# Interface substitutions in a minibinder against a DUF192 protein

## The starting complex

The starting design was a 77-residue minibinder, modelled with a loop, two strands and its second helix set against a loop-rich surface of a DUF192 domain-containing protein from Gammaproteobacteria. All structures and binding outcomes here were predicted by a model, and none was measured experimentally.

Target sequence: MKPYRNAIALSLWLSGLTVGFALTPDLVQIAVGSTPFQVERAQTPQQRQHGLMFRQTLPPDQGMLFVQPTGPATFWMKNTYIPLDLLYFDSDGRLLQIEAGAPPCTTPDCPIYASDTATVRYILEINAGEAARHGIKPGDRLRLE

Starting design: MKKEEIEKLIEDYEKKPLGFPLDPGALEVALMTSDGEPVFMELKNKEQLEILWKAAKNPEKYKEKVIEFLKEKLKEQ

Here is the predicted structure of the unmutated complex.
Amino acid sequence: MKPYRNAIALSLWLSGLTVGFALTPDLVQIAVGSTPFQVERAQTPQQRQHGLMFRQTLPPDQGMLFVQPTGPATFWMKNTYIPLDLLYFDSDGRLLQIEAGAPPCTTPDCPIYASDTATVRYILEINAGEAARHGIKPGDRLRLE
Amino acid sequence: MKKEEIEKLIEDYEKKPLGFPLDPGALEVALMTSDGEPVFMELKNKEQLEILWKAAKNPEKYKEKVIEFLKEKLKEQ
């Protein structure tokens, strides 16, 4: 038995066998500028570490909002199968930075998507291309409705 | 054992410094061995967080700072 807990049981999803109890995630409506999204929130360290790992699909109007103490953001796409846009916001909800089109990564050396500043309070992950499709750009405001 | 993982990280990082994720809420960093195994390590304080954030963005420039951090973690084992 290996001593570390980060090994993911590969067999959990390989056979296509579905566990019969899927909990509906608690979705909260937010907006970026005039564009609404329904998001899960990742607020605990465990939630932020897990993120959208292993998800097969993400509806185009959904995403995940990461909430952290204001500081630097460094994200990777480890074990993430869905290509994503990463949107970094400050504590006032101002969009600082977009990392568009981050591809899936299942290799040992995943790229890092780091914030340019240490002022990030919120990170929004949505399907790759949705930021561009909606004309979302730096300076746009996050509203937590 | 975490000691062996940290020794592997030092060896790997000497050869190929790479960026890495960090979590300011947990004061934690994750570095990947060349075998694809993430090693999670706590930071002492926000000063280490800031140093490692710079290193995550510019690994070659801050290589020695990361090695120093890893050697400190190795001594704690």

In the binder's loop, Lys16 and Asp23 formed salt bridges with target Asp109 and Arg48, respectively, and Pro21 rested on target Trp76. From the strands, Met32 reached target Trp76, Lys78 and Pro108, while Phe40 met target Gln49. The second helix faced target Pro72 and the stretch from Ala114 to Ala118. Each round compared one substitution with the parent sequence, meaning the best design up to that point.

## The binder loop at target Arg48 and Thr74

Round 1 tested D23Q, replacing the aspartate paired with target Arg48. The variant scored below the parent sequence. It could not be placed reliably on the target, so loss of the charge pair was only a plausible cause.

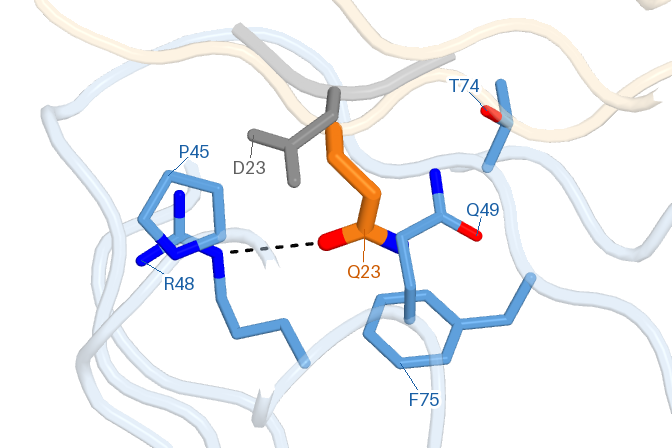
D23Q is shown near target Pro45, Arg48 and Gln49, with the old side chain gray, the new one orange and target residues blue. Dashes in these pictures mark polar contacts in a single prediction; the discussion ignores those that don't recur across predictions.

In round 2, L22E changed a leucine that lay against target Thr74 and hydrogen-bonded to it through the backbone. The substitution was predicted to destabilize the complex severely. No dependable binding mode emerged, perhaps because a carboxylate is costly to remove from water at a packing position.

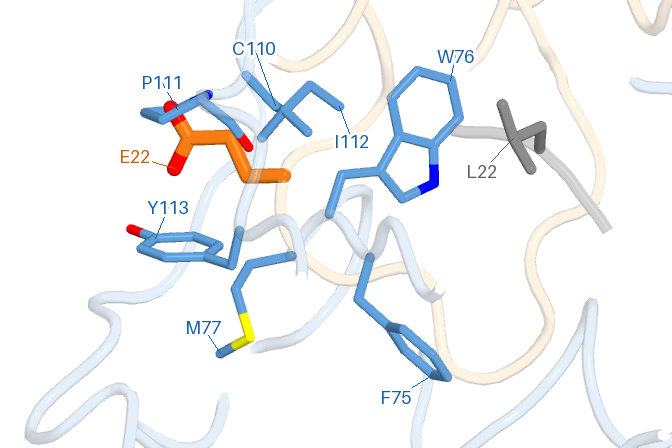
L22E is overlaid on the parent's pose beside target Phe75, Trp76 and Ile112.

## The second helix at target Pro72

Round 3 introduced W53Y where the tryptophan spanned target Pro72, Asp116, Thr117 and Ala118. It came out far behind in the prediction, with its placement uncertain. Tyrosine is also aromatic, but its single ring may have covered too little of this patch.

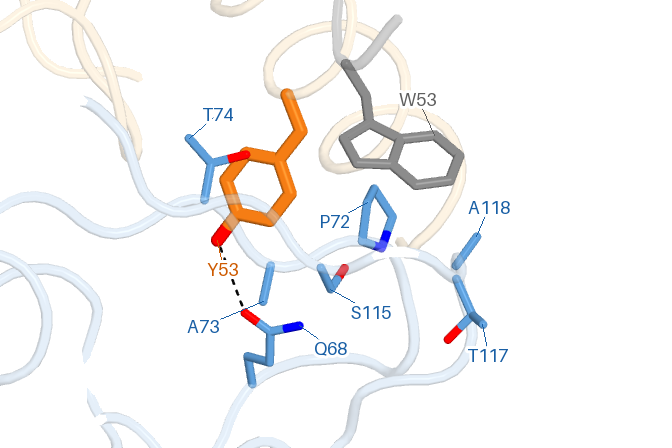
W53Y is shown with target Pro72, Thr74, Thr117 and Ala118.

Binder Leu49, which also touched target Pro72, was exchanged in round 4 by L49Y. The change was expected to hurt binding. New contacts could not be assigned, though the longer, more rigid side chain may have fitted poorly against the proline.

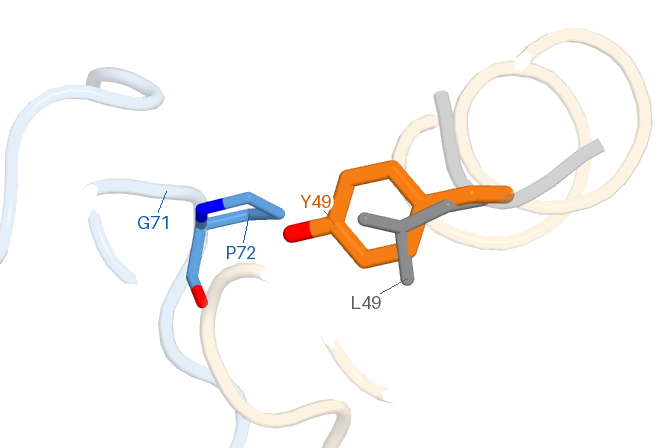
L49Y is superimposed on the parent's pose next to target Gly71 and Pro72.

## The binder loop at the target helix

Round 5 made A26Y at an alanine in contact with target Pro45. This design scored below the parent sequence and lacked a trustworthy pose. A methyl group may have allowed a close approach that the ring obstructed.

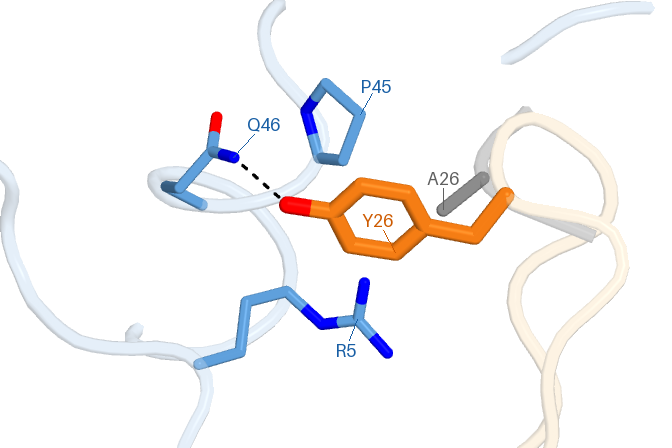
A26Y appears with target Arg5, Pro45 and Gln46.

Round 6 returned to the partner of target Arg48 with D23N, which was predicted to be highly damaging. The model did not settle on an interface. Asparagine nearly matches aspartate in shape but is neutral, suggesting that the charge mattered.

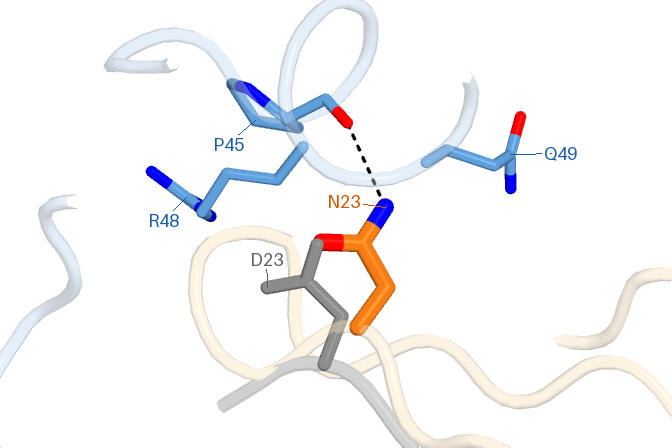
D23N is drawn beside target Pro45, Arg48 and Gln49.

In round 7, D23F put an aromatic ring in place of the same salt-bridging aspartate. The variant came out behind in the prediction. Phenylalanine can stack against arginine, but no reliable pose supported such an interaction here.

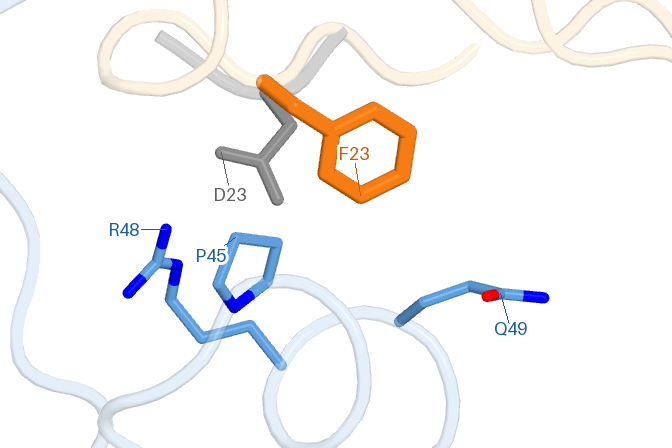
D23F is shown among target Pro45, Arg48 and Gln49.

Round 8 tested D23E, keeping the negative charge opposite target Arg48 while adding a methylene group. It scored far below the parent sequence, and its contacts were unresolved. Together, the substitutions here suggested a need for both the charge and the short reach of aspartate, although nothing in the contacts explained why its closest analogues fared worst.

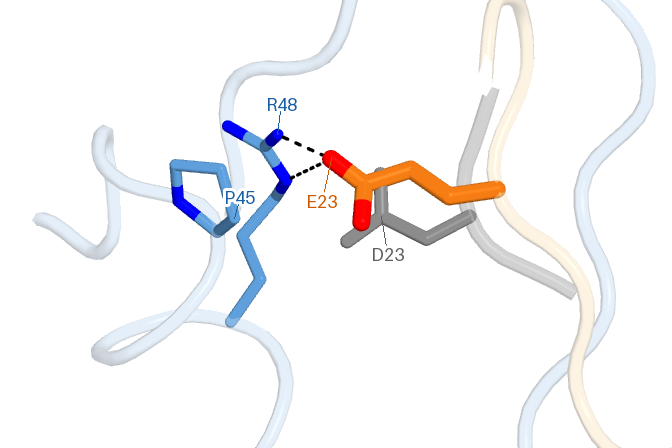
D23E appears beside target Pro45 and Arg48.

## Contacts around target Thr74 and Ala114

In round 9, K57N shortened a lysine of the second helix that leaned on target Ala114. This was expected to hurt binding considerably. The binder's position became doubtful, possibly because asparagine lacks the long aliphatic stem with which lysine can pack.

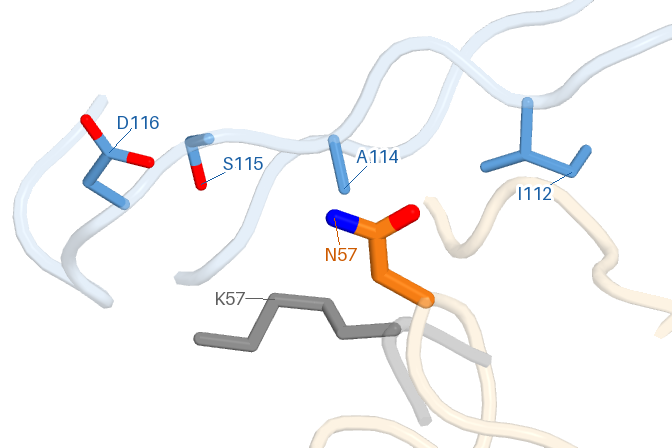
K57N is laid over the parent's pose near target Ile112, Ala114, Ser115 and Asp116.

Round 10 applied L22R to the leucine resting on target Thr74. The variant fell far behind in the prediction and gave no credible docked arrangement. Both charges had now fared poorly here, pointing to a preference for a nonpolar side chain.

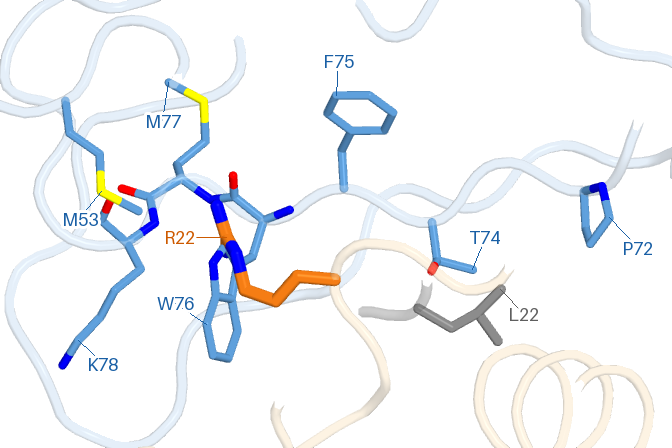
L22R is overlaid on the parent's pose with target Thr74, Phe75 and Trp76.

Round 11 tested W53K at the tryptophan bridging target Pro72 and Asp116 to Ala118. It was predicted to destabilize the complex greatly, and the interface was left undefined. A flexible, charged chain was probably a poor substitute for the flat indole.

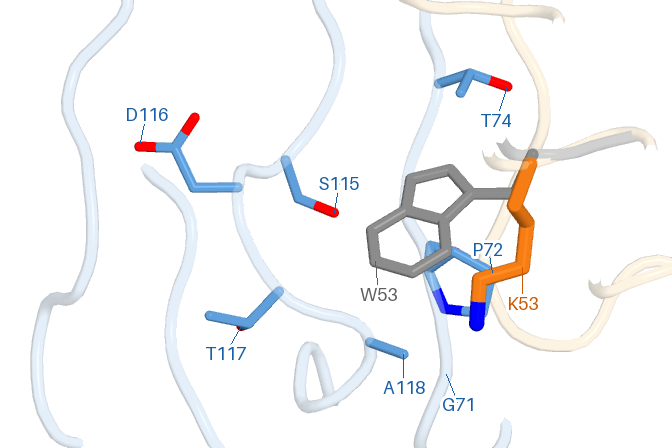
W53K is superimposed on the parent's pose near target Pro72, Asp116, Thr117 and Ala118.

In round 12, L22I exchanged the leucine on target Thr74 for its isomer. The substitution was predicted to be tolerated, scoring about level with the parent sequence, which was retained. Binder Ile22 kept the backbone hydrogen bond to target Thr74 but lost the packing contact, so nonpolar character seemed to matter more than exact shape.

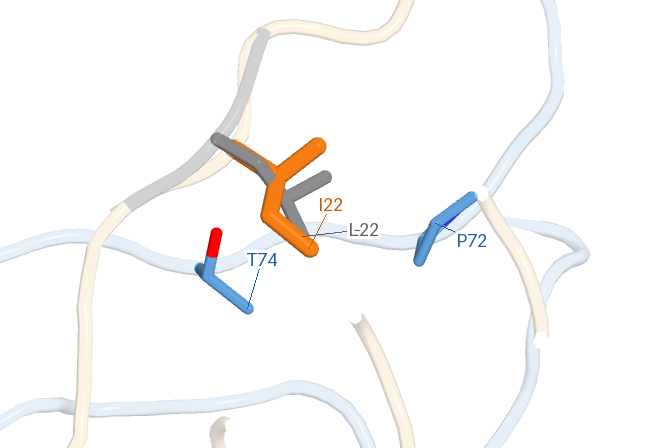
L22I is shown with target Pro72 and Thr74.

## The target segment from Gln68 to Thr74

Round 13 introduced P24T at a loop proline that touched target Gln68. The variant scored above the parent sequence and replaced it. Binder Thr24 kept that contact and added a hydrogen bond to the backbone of target Pro72, while binder Trp53 gained one to the backbone of target Ser115. Unlike proline, threonine can donate hydrogen bonds, which likely suited the exposed backbone of this target loop.

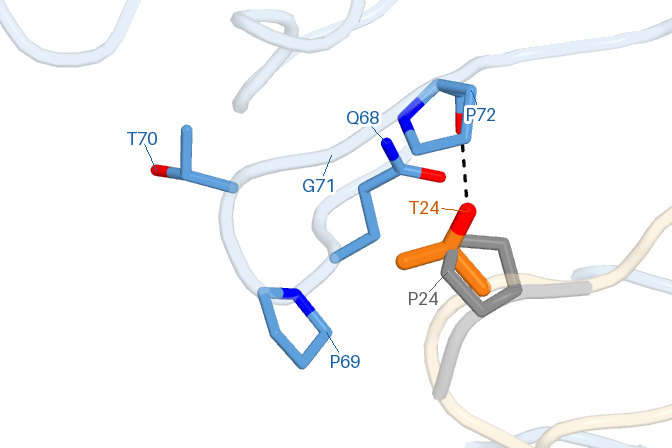
P24T is drawn alongside target Gln68 through Pro72.

In round 14, A56H enlarged a helix alanine that only grazed target Thr74 and Ile112. The change was predicted to be very damaging relative to the new parent sequence. No pose could be trusted, but the gap may have been too narrow for an imidazole ring.

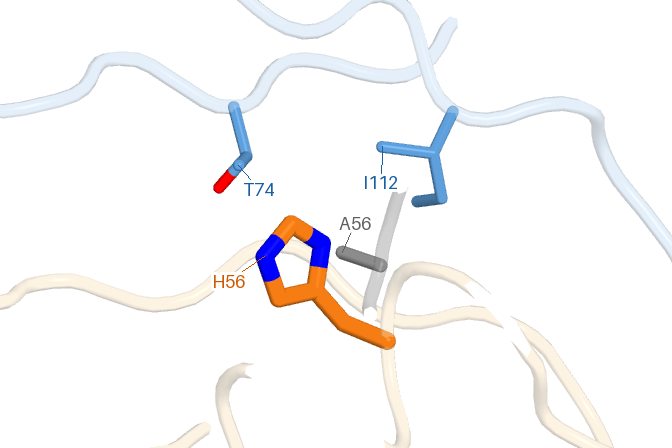
A56H appears with target Thr74 and Ile112.

Round 15 made T24N, replacing the threonine that contacted target Gln68 and bonded to the Pro72 backbone. It came out behind in the prediction. Binder Asn24 lost both interactions and bonded instead to the backbone of target Pro69, suggesting that the placement of the hydrogen bond, or the packing beside it, mattered more than polarity alone.

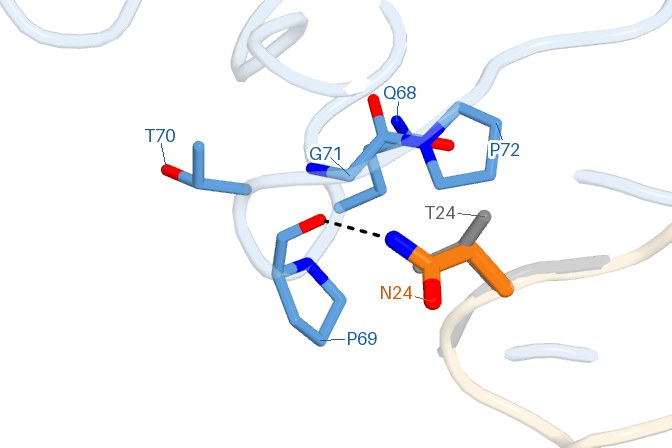
T24N is shown near target Gln68, Pro69 and Pro72.

## The second helix between target Pro72 and Ala118

Round 16 tested E50F at a glutamate with no consistent contact with the target. The substitution was predicted to stabilize the complex and joined P24T in the parent sequence. Binder Phe50 settled against target Pro72 and Ala118, although a contact between binder Pro21 and target Ile112 was lost. Extra coverage of the nonpolar patch used by binder Trp53 probably outweighed that loss.

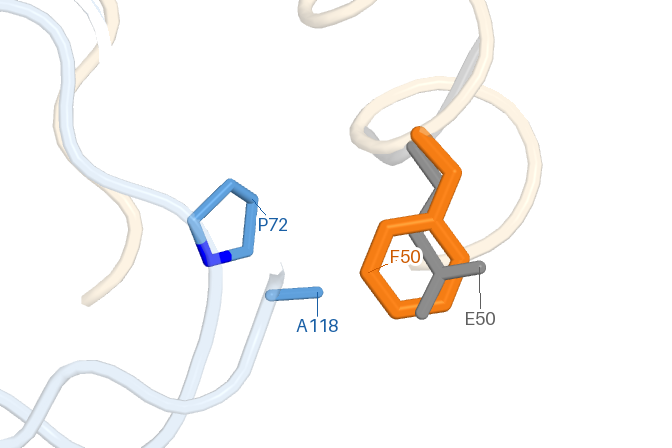
E50F is drawn with target Pro72 and Ala118.

In round 17, W53Q replaced the tryptophan that covered target Pro72 and Asp116 to Ala118 and bonded to the Ser115 backbone. The variant scored far below the parent sequence. Binder Gln53 retained only the Pro72 contact. Elsewhere, binder Thr24 reached target Gly71 and binder Lys57 bonded to the target Ser115 backbone, but these gains apparently could not make up for the indole.

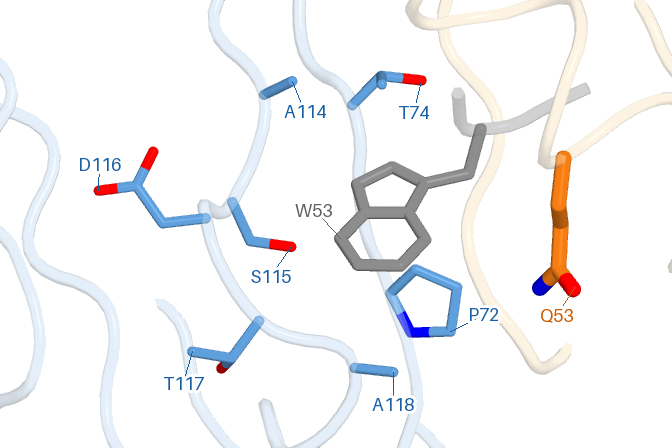
W53Q is shown beside target Pro72, Thr74 and Ala114 through Ala118.

Round 18 repeated W53K, removing the same ring from those target loops with binder Thr24 and Phe50 now present. It was again expected to hurt binding severely, and the model found no convincing placement. The added contacts seemingly had not made the tryptophan dispensable.

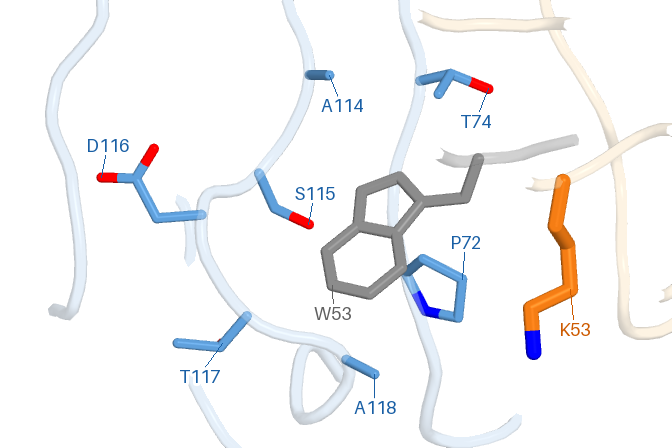
W53K appears with target Pro72, Thr74 and Ala114 through Ala118.

## The interface as a whole

The best design overall carried P24T/E50F. It scored far above the starting design, and its interface was predicted with confidence.

Final design: MKKEEIEKLIEDYEKKPLGFPLDTGALEVALMTSDGEPVFMELKNKEQLFILWKAAKNPEKYKEKVIEFLKEKLKEQ

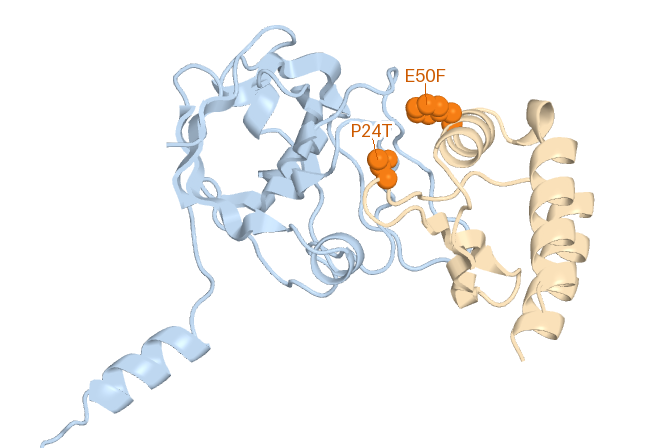
The final complex is shown with the target pale blue, the binder pale orange and the P24T/E50F side chains as orange spheres.

The predictions favored a binder that covered target Pro72 and Ala118 with broad nonpolar side chains. Binder Trp53 was central to this patch, supported by Phe50 and Leu49, with Lys57 reaching target Ala114. In the binder loop, they favored aspartate at position 23 opposite target Arg48, leucine or isoleucine at 22 beside target Thr74, and threonine at 24 bonded to the target Pro72 backbone. Binder Lys16, Pro21, Met32 and Phe40 remained in the interface, but their preferences were not tested.

The predictions argued against charge at binder position 22, against larger ring-bearing side chains at 26, 49 and 56, and against asparagine at 24 or 57. Even close chemical relatives of binder Asp23 and Trp53 were predicted to be highly damaging, whereas the gains came from adding a hydrogen bond and an aromatic contact beside those two residues.